The target is a cation transporter from the bacterium Magnetospirillum, and the sequence studied may be only one domain of it. The binder is a 93-residue helical minibinder. Every structure and every outcome below is computed, not measured, so whether any of these designs binds in reality is unknown.

Target sequence: MDKVAALEVRHRISLAGSAEIAAAALAGLPGLVQVEGRGQRLDLAYDLRLVNLDSILTVVRLAGIQPKTSMLARLHRAWIRFTDDNALSSATDPGHGCCSRPPKGR

Starting binder sequence: SAYEKFISEIFKLLEKGDVDAIMKVIIEFLEKNPGILRKLIRKLENDDDDDDDDDDDDKNELIDLLVDIMKDLLHYGSGKNRKIIKKFLKKYS

Backbone model:
């Protein structure tokens, strides 16, 4: 079986600029299932097999919007990256989780 | 901010992938910060009810991060860690 179901994750990230502009810049990005910007909060749903947070933030920065740089915002993105990596690892090698199962459907 | 030491400690543990230590540090922090714990429990029980009465944006962002971490640990963490978290939350709910 070569077809694998979408590996969708959902996250909210903080920006140092208009999340509405960021969301507009992200429209149509392959792998992005849903995007909504409100104030400085960007709500994302994306398929980890097609896109990751780094790729999304690259597009956001190209639109002139920076991610929020506070230690808290950086920690939140680090946690997202950690859980996304776990989800992707588990999807490609199920049954060998080391310490925890990956997050599902955030 | 008022929470920089705590945030920095979680960063260091996350770089190591030490989820057990992250959970313990968060629990200790919540025990020392009952206002944050109360709001965290409320959000966990109300499925992310967005009733932000507090004007402190840093505090609310911290609570949202901790809610995300606790949900992830409860749904996808080890059985041992899930049991510890459930016992902790029940003690204070």
């Amino acid at each position: 079986m070569d077809k694998v179901a979408a590996l969708e994750v959902r996250h909210r990230i903080s920006l140092a600029g208009s999340a509405e502009i960021a969301a507009a810049a992200l429209a149509g990005l392959p792998g992005l299932v849903q995007v909504e910007g409100r104030g400085q909060r960007l709500d994302l749903a994306y398929d980890l097999r097609l896109v990751n947070l780094d790729s999304i933030l690259t597009v956001v920065r190209l639109a002139g919007i920076q991610p929020k740089t506070s230690m808290l915002a950086r920690l939140h993105r680090a946690w997202i990256r950690f859980t996304d990596d776990n989800a992707l690892s588990s999807a490609t090698d199920p049954g060998h989780g080391c310490c925890s199962r990956p997050p599902k459907g955030r | 901010s008022a929470y920089e030491k705590f945030i920095s400690e979680i960063f260091k543990l996350l770089e190591k992938g030490d989820v057990d230590a992250i959970m313990k540090v968060i629990i200790e922090f919540l025990e020392k910060n009952p206002g944050i714990l109360r709001k965290l429990i409320r959000k966990l029980e109300n499925d992310d009810d967005d009733d932000d009465d507090d004007d402190d944006d840093d505090k609310n962002e911290l609570i949202d991060l901790l809610v995300d971490i606790m949900k992830d640990l409860l749904h996808y963490g080890s059985g041992k860690n899930r049991k510890i978290i459930k016992k902790f939350l029940k003690k204070y709910s």

The site on the target is built mainly from one helical stretch, M71 to T83, which presents a greasy, partly aromatic surface: M71, L72, L75, A78, W79 and F82. Beside it lie strand residues that include R10, H11, R12 and R41, the loop residue K68, and a loop with C98 and C99. The site is therefore hydrophobic along its middle and largely basic at its edges.

In the starting model, two parts of the binder do most of the work. Helix 1 lays I7, I10, F11 and L14 along the target helix, from M71 to F82. Helix 4 adds L62, L65 and I69 against L72, L75, H76 and W79, while its acids E61, D68 and D72 make polar contacts with K68, H76 and W79. V19, on helix 2, touches F82. This design is the first template.

## Candidate 1: D57→E and E61→D

The D57→E, E61→D variant's predicted binding to the target outperforms that of the template. Both substitutions sit on helix 4 and keep the negative charge, changing only side-chain length. D57 has no steady contact, whereas E57 forms a salt bridge with the target's K68. D61 keeps the salt bridge to K68 and the contact with L72 that E61 made. Elsewhere, the binder's D50 and D53 gain salt bridges with R41, and D64 now touches R12. A plausible reason is that more acid meets the target's basic edge, though the two substitutions are not separated. This candidate becomes the template.

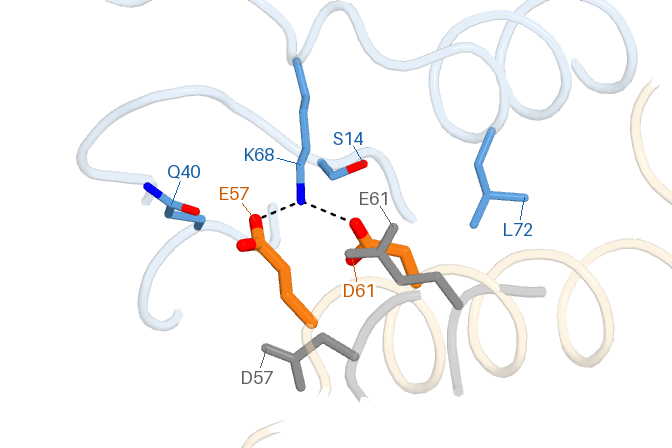
D57→E and E61→D, with the old side chains in gray, the new ones in orange and the target's S14, Q40, K68 and L72 in blue. Here and below, any dashes link polar atoms that lie close in one sampled model; the description keeps to bonds found in a majority of the models.

## Candidate 2: G17→T, D68→Y and D72→V

For the substitution set G17→T, D68→Y, D72→V, the predicted standing is below the template, which is retained. In the template, D68 on helix 4 hydrogen-bonds to the target's H11 and H76. Y68 gives up both, resting on W79 and hydrogen-bonding to T83 instead. V72 still touches W79 and T83 but loses the hydrogen bond that D72 made to W79. T17, in the loop after helix 1, gains a firmer contact with F82. The loss of polar partners on helix 4 may outweigh that gain, but the set does not show which substitution matters.

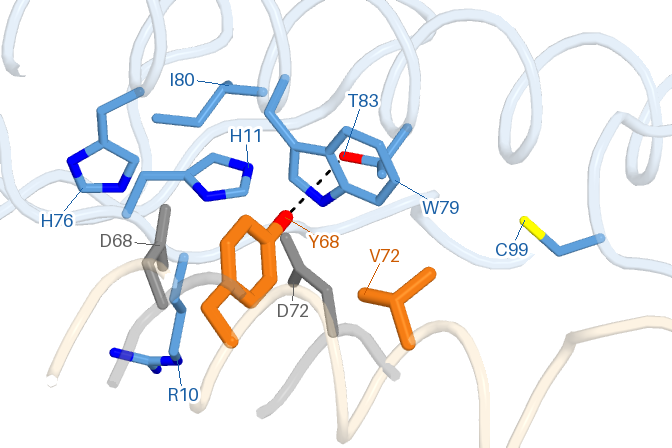
D68→Y and D72→V beside the target's R10, H11, H76, W79, I80, T83 and C99.

## Candidate 3: I7→V, I22→P and D68→E

The likely effect of I7→V, I22→P and D68→E together is that binding gets much weaker, so the template stands. The contacts at two of the positions hardly change: V7 still covers M71, L72 and L75, and E68 keeps the hydrogen bonds to H11 and H76. At I22, on helix 2, the contact with W79 shrinks to almost nothing, and L73 also loses W79. Proline fits poorly inside a helix, so I22→P is a reasonable suspect, though it is not tested alone.

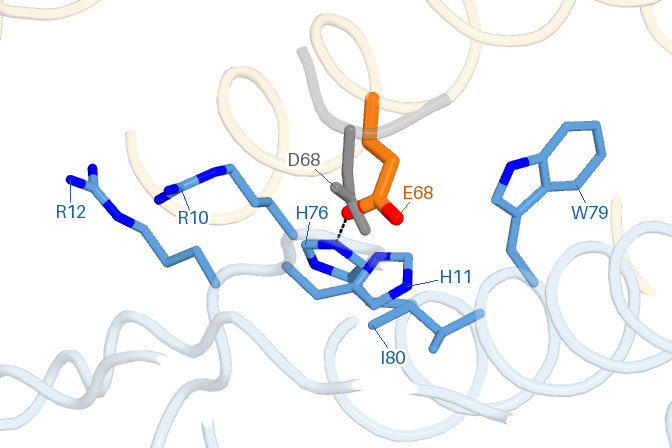
D68→E beside the target's R10, H11, R12, H76, W79 and I80.

## Candidate 4: E57→I and G77→S

Were the binder to take on E57→I and G77→S, the predicted result would be a large loss of binding. The template is unchanged. I57 replaces the salt bridge to K68 with a hydrophobic contact on L72. Residue 77, in the loop after helix 4, has no steady contact before or after. The modelled binder also shifts on the target, and D58 takes up a salt bridge with K68 while D50 loses one with R38. Removing an acid from a basic edge is unfavorable in principle, but since K68 finds another partner, the contacts do not fully account for so large a drop.

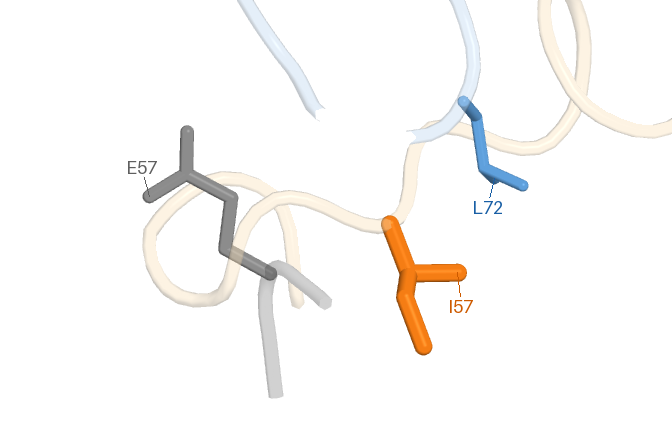
E57→I beside the target's L72, with the old binder laid onto the new pose.

## Candidate 5: L14→A and D64→A

Adding L14→A and D64→A to the binder should make binding weaker, and the template is kept. L14, on helix 1, fits against A78, W79 and F82; the smaller A14 still reaches W79 and F82 but not A78. On helix 4, D64 forms salt bridges with R12 and R41, and A64 has none, keeping only a marginal contact with H76. The pose shifts as well, with I7 and I10 losing their places on M71, L72 and L75. Both substitutions cut away side chain that the target had been using, one greasy and one charged, so the blame cannot be divided.

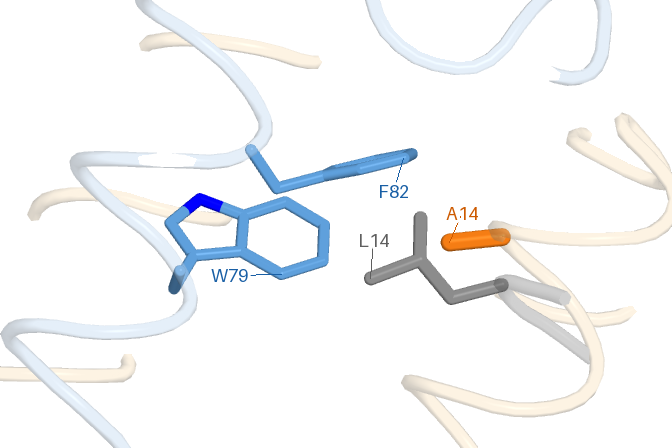
L14→A beside the target's W79 and F82, with the old binder laid onto the new pose.

## Candidate 6: G17→V, L62→I and I69→Y

The G17→V, L62→I, I69→Y variant's predicted binding to the target falls far short of the template, which carries on. Nothing at the substituted positions announces this. V17 gains a contact with F82, I62 remains on L72, and Y69 remains on W79. The losses lie elsewhere: D50 no longer pairs with R41, D64 leaves R12 and D68 leaves H11. Weaker engagement of the basic edge may contribute, but the contacts do not say which substitution causes it.

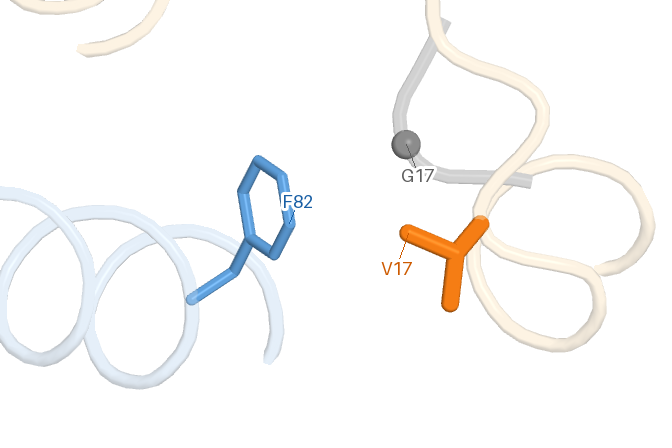
G17→V beside the target's F82.

## Candidate 7: I10→W and V19→Y

For I10→W with V19→Y, the expected standing is below the template, and neither substitution is kept. W10, on helix 1, touches L75 just as I10 did. Y19, on helix 2, reaches further than V19, adding W79 and C99 to F82. The one listed loss is the contact between L65 and L72. Two bulky aromatics may be hard to accommodate without disturbing their neighbors, but this is a tentative reading, because the local contacts are kept or increased.

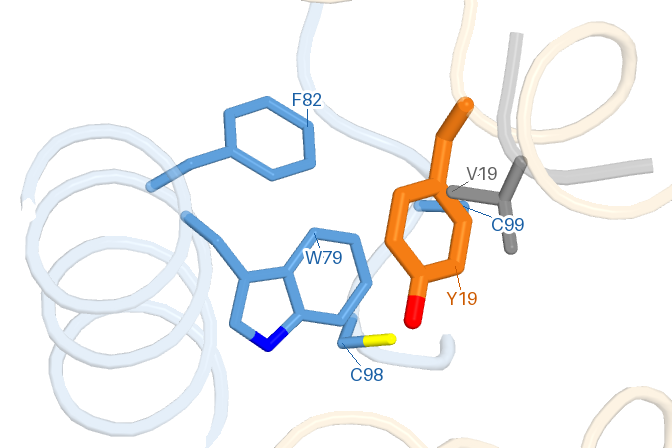
V19→Y beside the target's W79, F82, C98 and C99.

## Candidate 8: L62→A and L65→I

The likely effect of L62→A and L65→I is that binding gets much weaker. The template does not change. Both residues lie on the greasy face of helix 4. A62 is too short to do more than graze L72, where L62 made a proper contact. I65 holds L72 and H76 but loses L75. The pose shifts, and F11 drops its contact with M71. The simplest inference is lost hydrophobic contact along the target helix, shared between the two positions in unknown proportion.

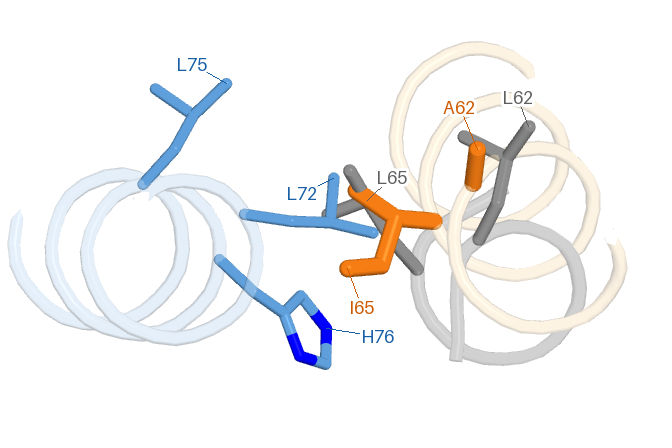
L62→A and L65→I beside the target's L72, L75 and H76.

## Candidate 9: I10→R and L14→M

Were the binder to take on I10→R and L14→M, the predicted result would be a large loss of binding, so the template remains in place. I10 touches L75, while R10 has no steady contact with the target. M14 still meets W79 and picks up L75, but it gives up A78 and F82. F11 also loses M71 and R74. A positively charged side chain has little to gain beside L75, and this may be the heavier fault, though M14 changes at the same time.

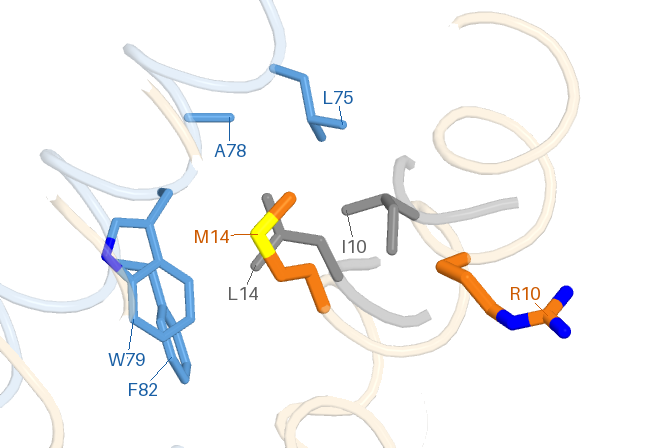
I10→R and L14→M beside the target's L75, A78, W79 and F82.

## Candidate 10: L14→Q, D68→S and I69→M

Adding L14→Q, D68→S and I69→M to the binder should make binding no different, and the template is not replaced. The contacts would suggest otherwise. Q14 keeps only A78 of the three residues that L14 touches, and S68 loses the hydrogen bonds to H11 and H76, staying near H76 alone. M69 holds W79 as I69 did. The contact list does not explain why so much can go at no predicted cost. It does caution against treating any single contact of L14 or D68 as indispensable.

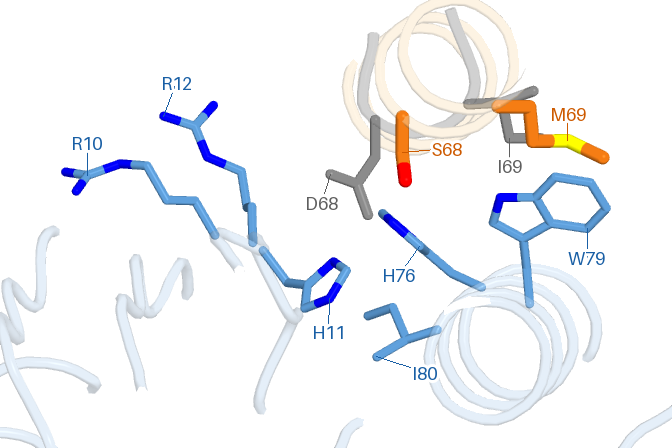
D68→S and I69→M beside the target's R10, H11, R12, H76, W79 and I80.

## Candidate 11: I10→T, F11→W and D72→T

The I10→T, F11→W, D72→T variant's predicted binding to the target outperforms that of the template. T10 keeps the contact with L75. W11 holds R74 and L75 and trades M71 for A78, further along the target helix. T72 stays on W79 and T83 without the hydrogen bond to W79 that D72 made, while D68 gains one to that same residue. Y76 also forms a backbone-to-backbone hydrogen bond with C98. The broad aromatic surface of W11 suits this greasy helix and may help, but the three substitutions arrive together and none can claim the gain. This candidate becomes the template, now with T10, W11 and T72.

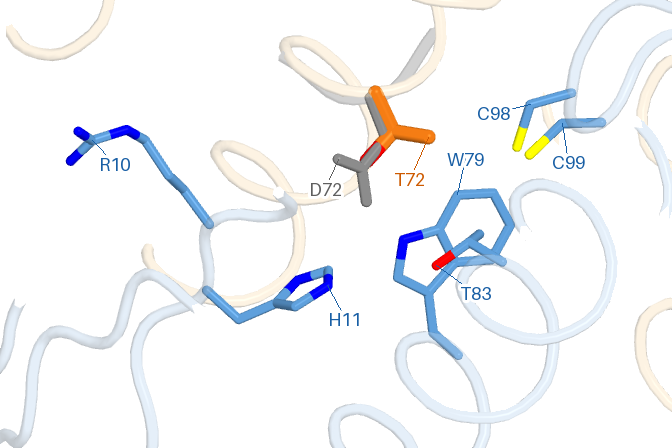
D72→T beside the target's R10, H11, W79, T83, C98 and C99.

## Candidate 12: L14→V, N60→K and N81→T

For the set L14→V, N60→K, N81→T, the predicted standing is far below the template, which is kept. V14 makes no steady contact, whereas L14 meets A78, W79 and F82. K60 stays at the fringe of R41, as N60 did, and residue 81 touches nothing in either form. The pose shifts: W11 loses R74 and V19 loses F82, while E57 and D61 turn to salt bridges with R41. The shorter valine may fail to fill the space leucine occupied, and K60 also brings a positive charge near an arginine. Either could contribute.

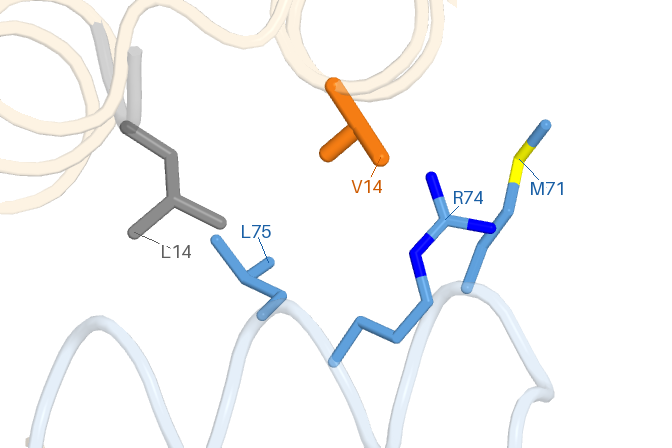
L14→V beside the target's M71, R74 and L75, with the old binder laid onto the new pose.

## Candidate 13: L14→K, D58→L and L62→Y

The likely effect of L14→K, D58→L and L62→Y is that binding gets much weaker, and the template is untouched. K14 still lies against A78 and F82 but no longer meets W79. L58 is as marginal to L72 as D58 was, and Y62 keeps the contact with L72. D68 loses its hydrogen bond to W79. Placing a positive charge among hydrophobic residues is a likely handicap, although D58→L also removes a negative charge from helix 4 and may add to the harm.

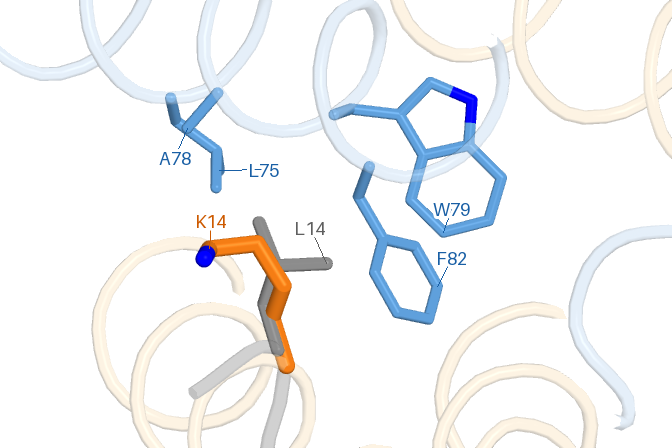
L14→K beside the target's L75, A78, W79 and F82.

## Candidate 14: D58→Y, D64→Q and S78→A

Were the binder to take on D58→Y, D64→Q and S78→A, the predicted result would be a loss of binding. The template holds. Y58 gains a real contact with L72, and L65 gains one too. Q64 still touches R12 and adds H76, but it has no charge, so the salt bridges from D64 to R12 and R41 disappear. Residue 78, in the loop after helix 4, makes no steady contact in either form. The missing charge opposite two arginines is the likeliest reason, shared with whatever the other two substitutions do.

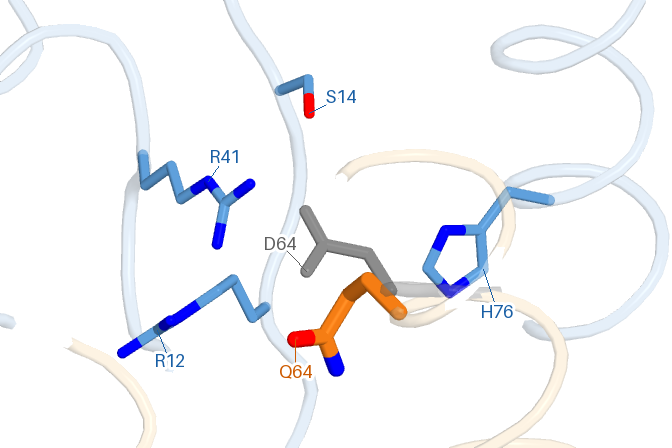
D64→Q beside the target's R12, S14, R41 and H76.

## Candidate 15: Y3→M and T10→I

Adding Y3→M and T10→I to the binder should make binding no different, so the template stays. Residue 3 has no steady contact as tyrosine or methionine. I10 rests on L75 just as T10 does, which fits the even result. The backbone hydrogen bond between Y76 and C98 is lost without a visible predicted penalty.

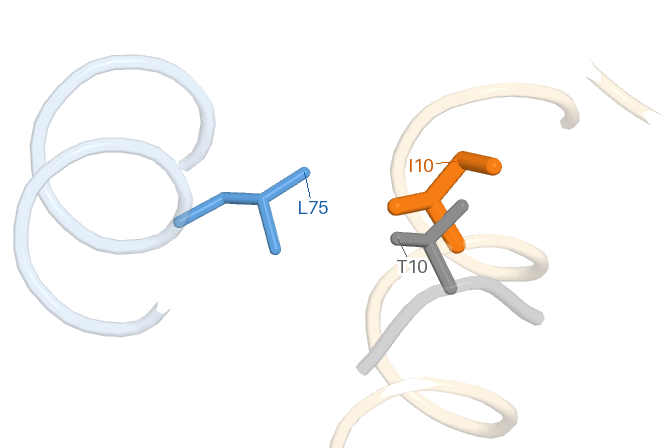
T10→I beside the target's L75.

## Candidate 16: L65→F and S78→T

The L65→F, S78→T variant's predicted binding to the target parallels that of the template, which is retained. F65 keeps L75 and H76 and spreads onto L72 and W79, and T78 comes just within reach of C98. Against this, D61 leaves L72 and D68 loses its hydrogen bond to W79. The larger aromatic ring evidently finds room in the model, and its extra contacts may be offset by those losses.

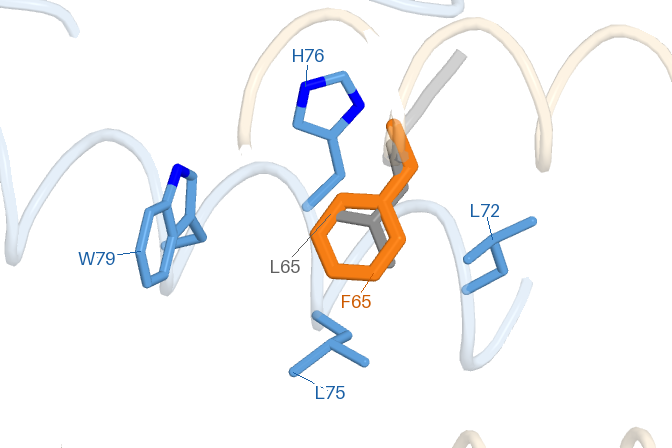
L65→F beside the target's L72, L75, H76 and W79.

## Candidate 17: I22→T and D68→Q

For I22→T with D68→Q, the expected standing is far below the template, which is unchanged. T22 loses the slight contact I22 had with W79. Q68 stays near R10, H11, H76 and W79 but only marginally, without the hydrogen bonds D68 makes to the last three. L14, V19 and D64 each lose a contact as well. Replacing the acid with a neutral amide may weaken this polar cluster, but that cannot be the whole account, since S68 in an earlier set came at no predicted cost.

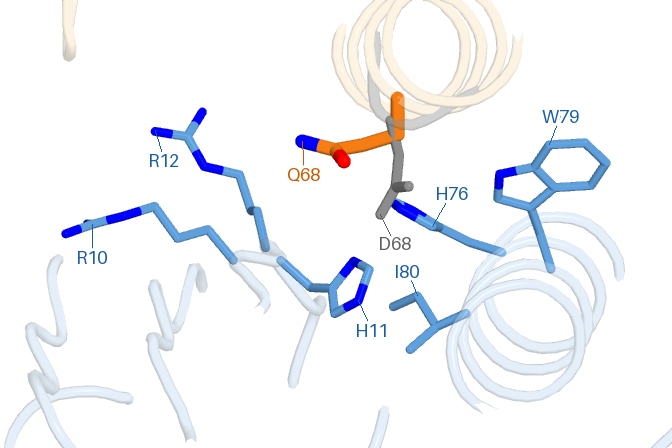
D68→Q beside the target's R10, H11, R12, H76, W79 and I80.

## Candidate 18: L65→I and G77→A

The likely effect of L65→I and G77→A is that binding gets much weaker, and the template remains. I65 gains L72 and keeps H76 but loses L75, the same loss seen when isoleucine was placed here before. A77 gives up a marginal contact with C98, and Y76 loses its backbone hydrogen bond to that residue. The branched isoleucine may not reach L75 as leucine does, though the glycine change could also matter.

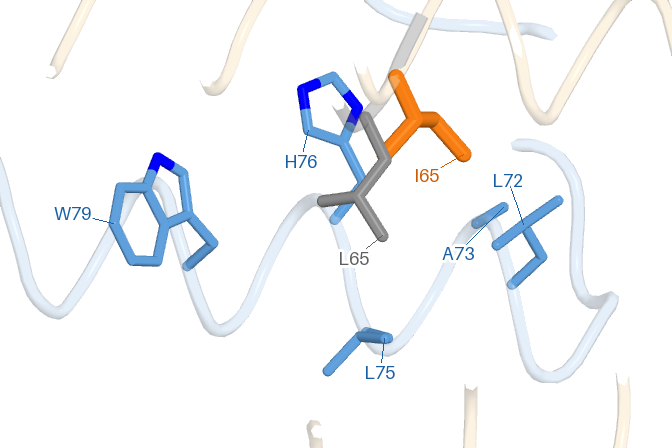
L65→I beside the target's L72, A73, L75, H76 and W79.

## Candidate 19: L14→E and V19→S

Were the binder to take on L14→E and V19→S, the predicted result would be a large loss of binding, so the template is kept. The model places the binder differently. E14 hydrogen-bonds to S70 and touches L72, far from the A78, W79 and F82 that L14 covers, and S19 has no steady contact where V19 met F82 and C99. Two hydrophobic side chains become polar at a greasy patch, which may be why the original placement is not held.

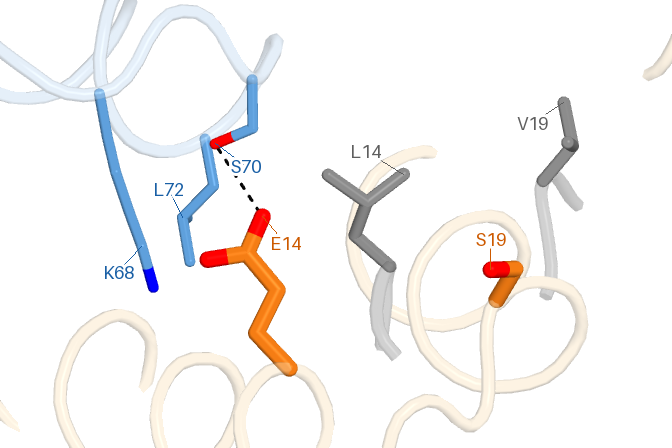
L14→E and V19→S beside the target's K68, S70 and L72, with the old binder laid onto the new pose.

## The final design

The best design is the template set by candidate 11. It differs from the starting binder by I10→T, F11→W, D57→E, E61→D and D72→T, and it is predicted to bind better than that start, through an interface modelled with confidence.

Final binder sequence: SAYEKFISETWKLLEKGDVDAIMKVIIEFLEKNPGILRKLIRKLENDDDDDDDDDDEDKNDLIDLLVDIMKTLLHYGSGKNRKIIKKFLKKYS

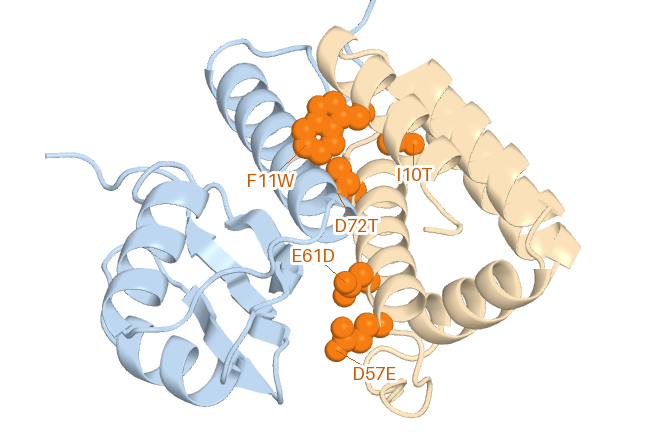
The whole final complex, with the target in pale blue, the binder in pale orange and the side chains that differ from the start as orange spheres.

## What this target wants from a binder

The predictions favor a hydrophobic face on helices 1 and 4 laid along M71 to F82, with acids at its basic edge. On helix 1, position 11 carries a large aromatic in the best design, although W11 was never tested apart from its companions. Position 10 accepts threonine or isoleucine against L75, while the sets with tryptophan or arginine there fare worse. At position 14, leucine is the safest choice: sets with alanine, valine, methionine, lysine or glutamate all lose, yet one with glutamine holds level. On helix 2, V19 is best left as a modest hydrophobic side chain, since the sets with tyrosine and serine both lose.

On helix 4, L62 belongs against L72, and every set that alters it loses heavily. Position 65 favors leucine or phenylalanine, which keep L75; isoleucine loses that contact in both of its sets, and both fall far behind. I69 can become methionine without predicted cost, at least in the one set that tried it. Position 72 works as threonine in the best design, so the acid's hydrogen bond there is not essential.

The acids E57, D61 and D64 face K68, R12 and R41, and the predictions favor keeping their charge: both sets that neutralize D64 lose, as does the one that neutralizes E57. D68 is less clear-cut. Its sets with tyrosine, glutamate and glutamine lose, but the one with serine holds level.

What to avoid, then, is positive charge at positions 10 and 14, neutral replacements for the acids facing the target's lysine and arginines, and trimming of the leucines on helix 4. Changes at I22, G17 and G77 also appear only in losing sets, but always with partners, so caution there is sensible without being proven.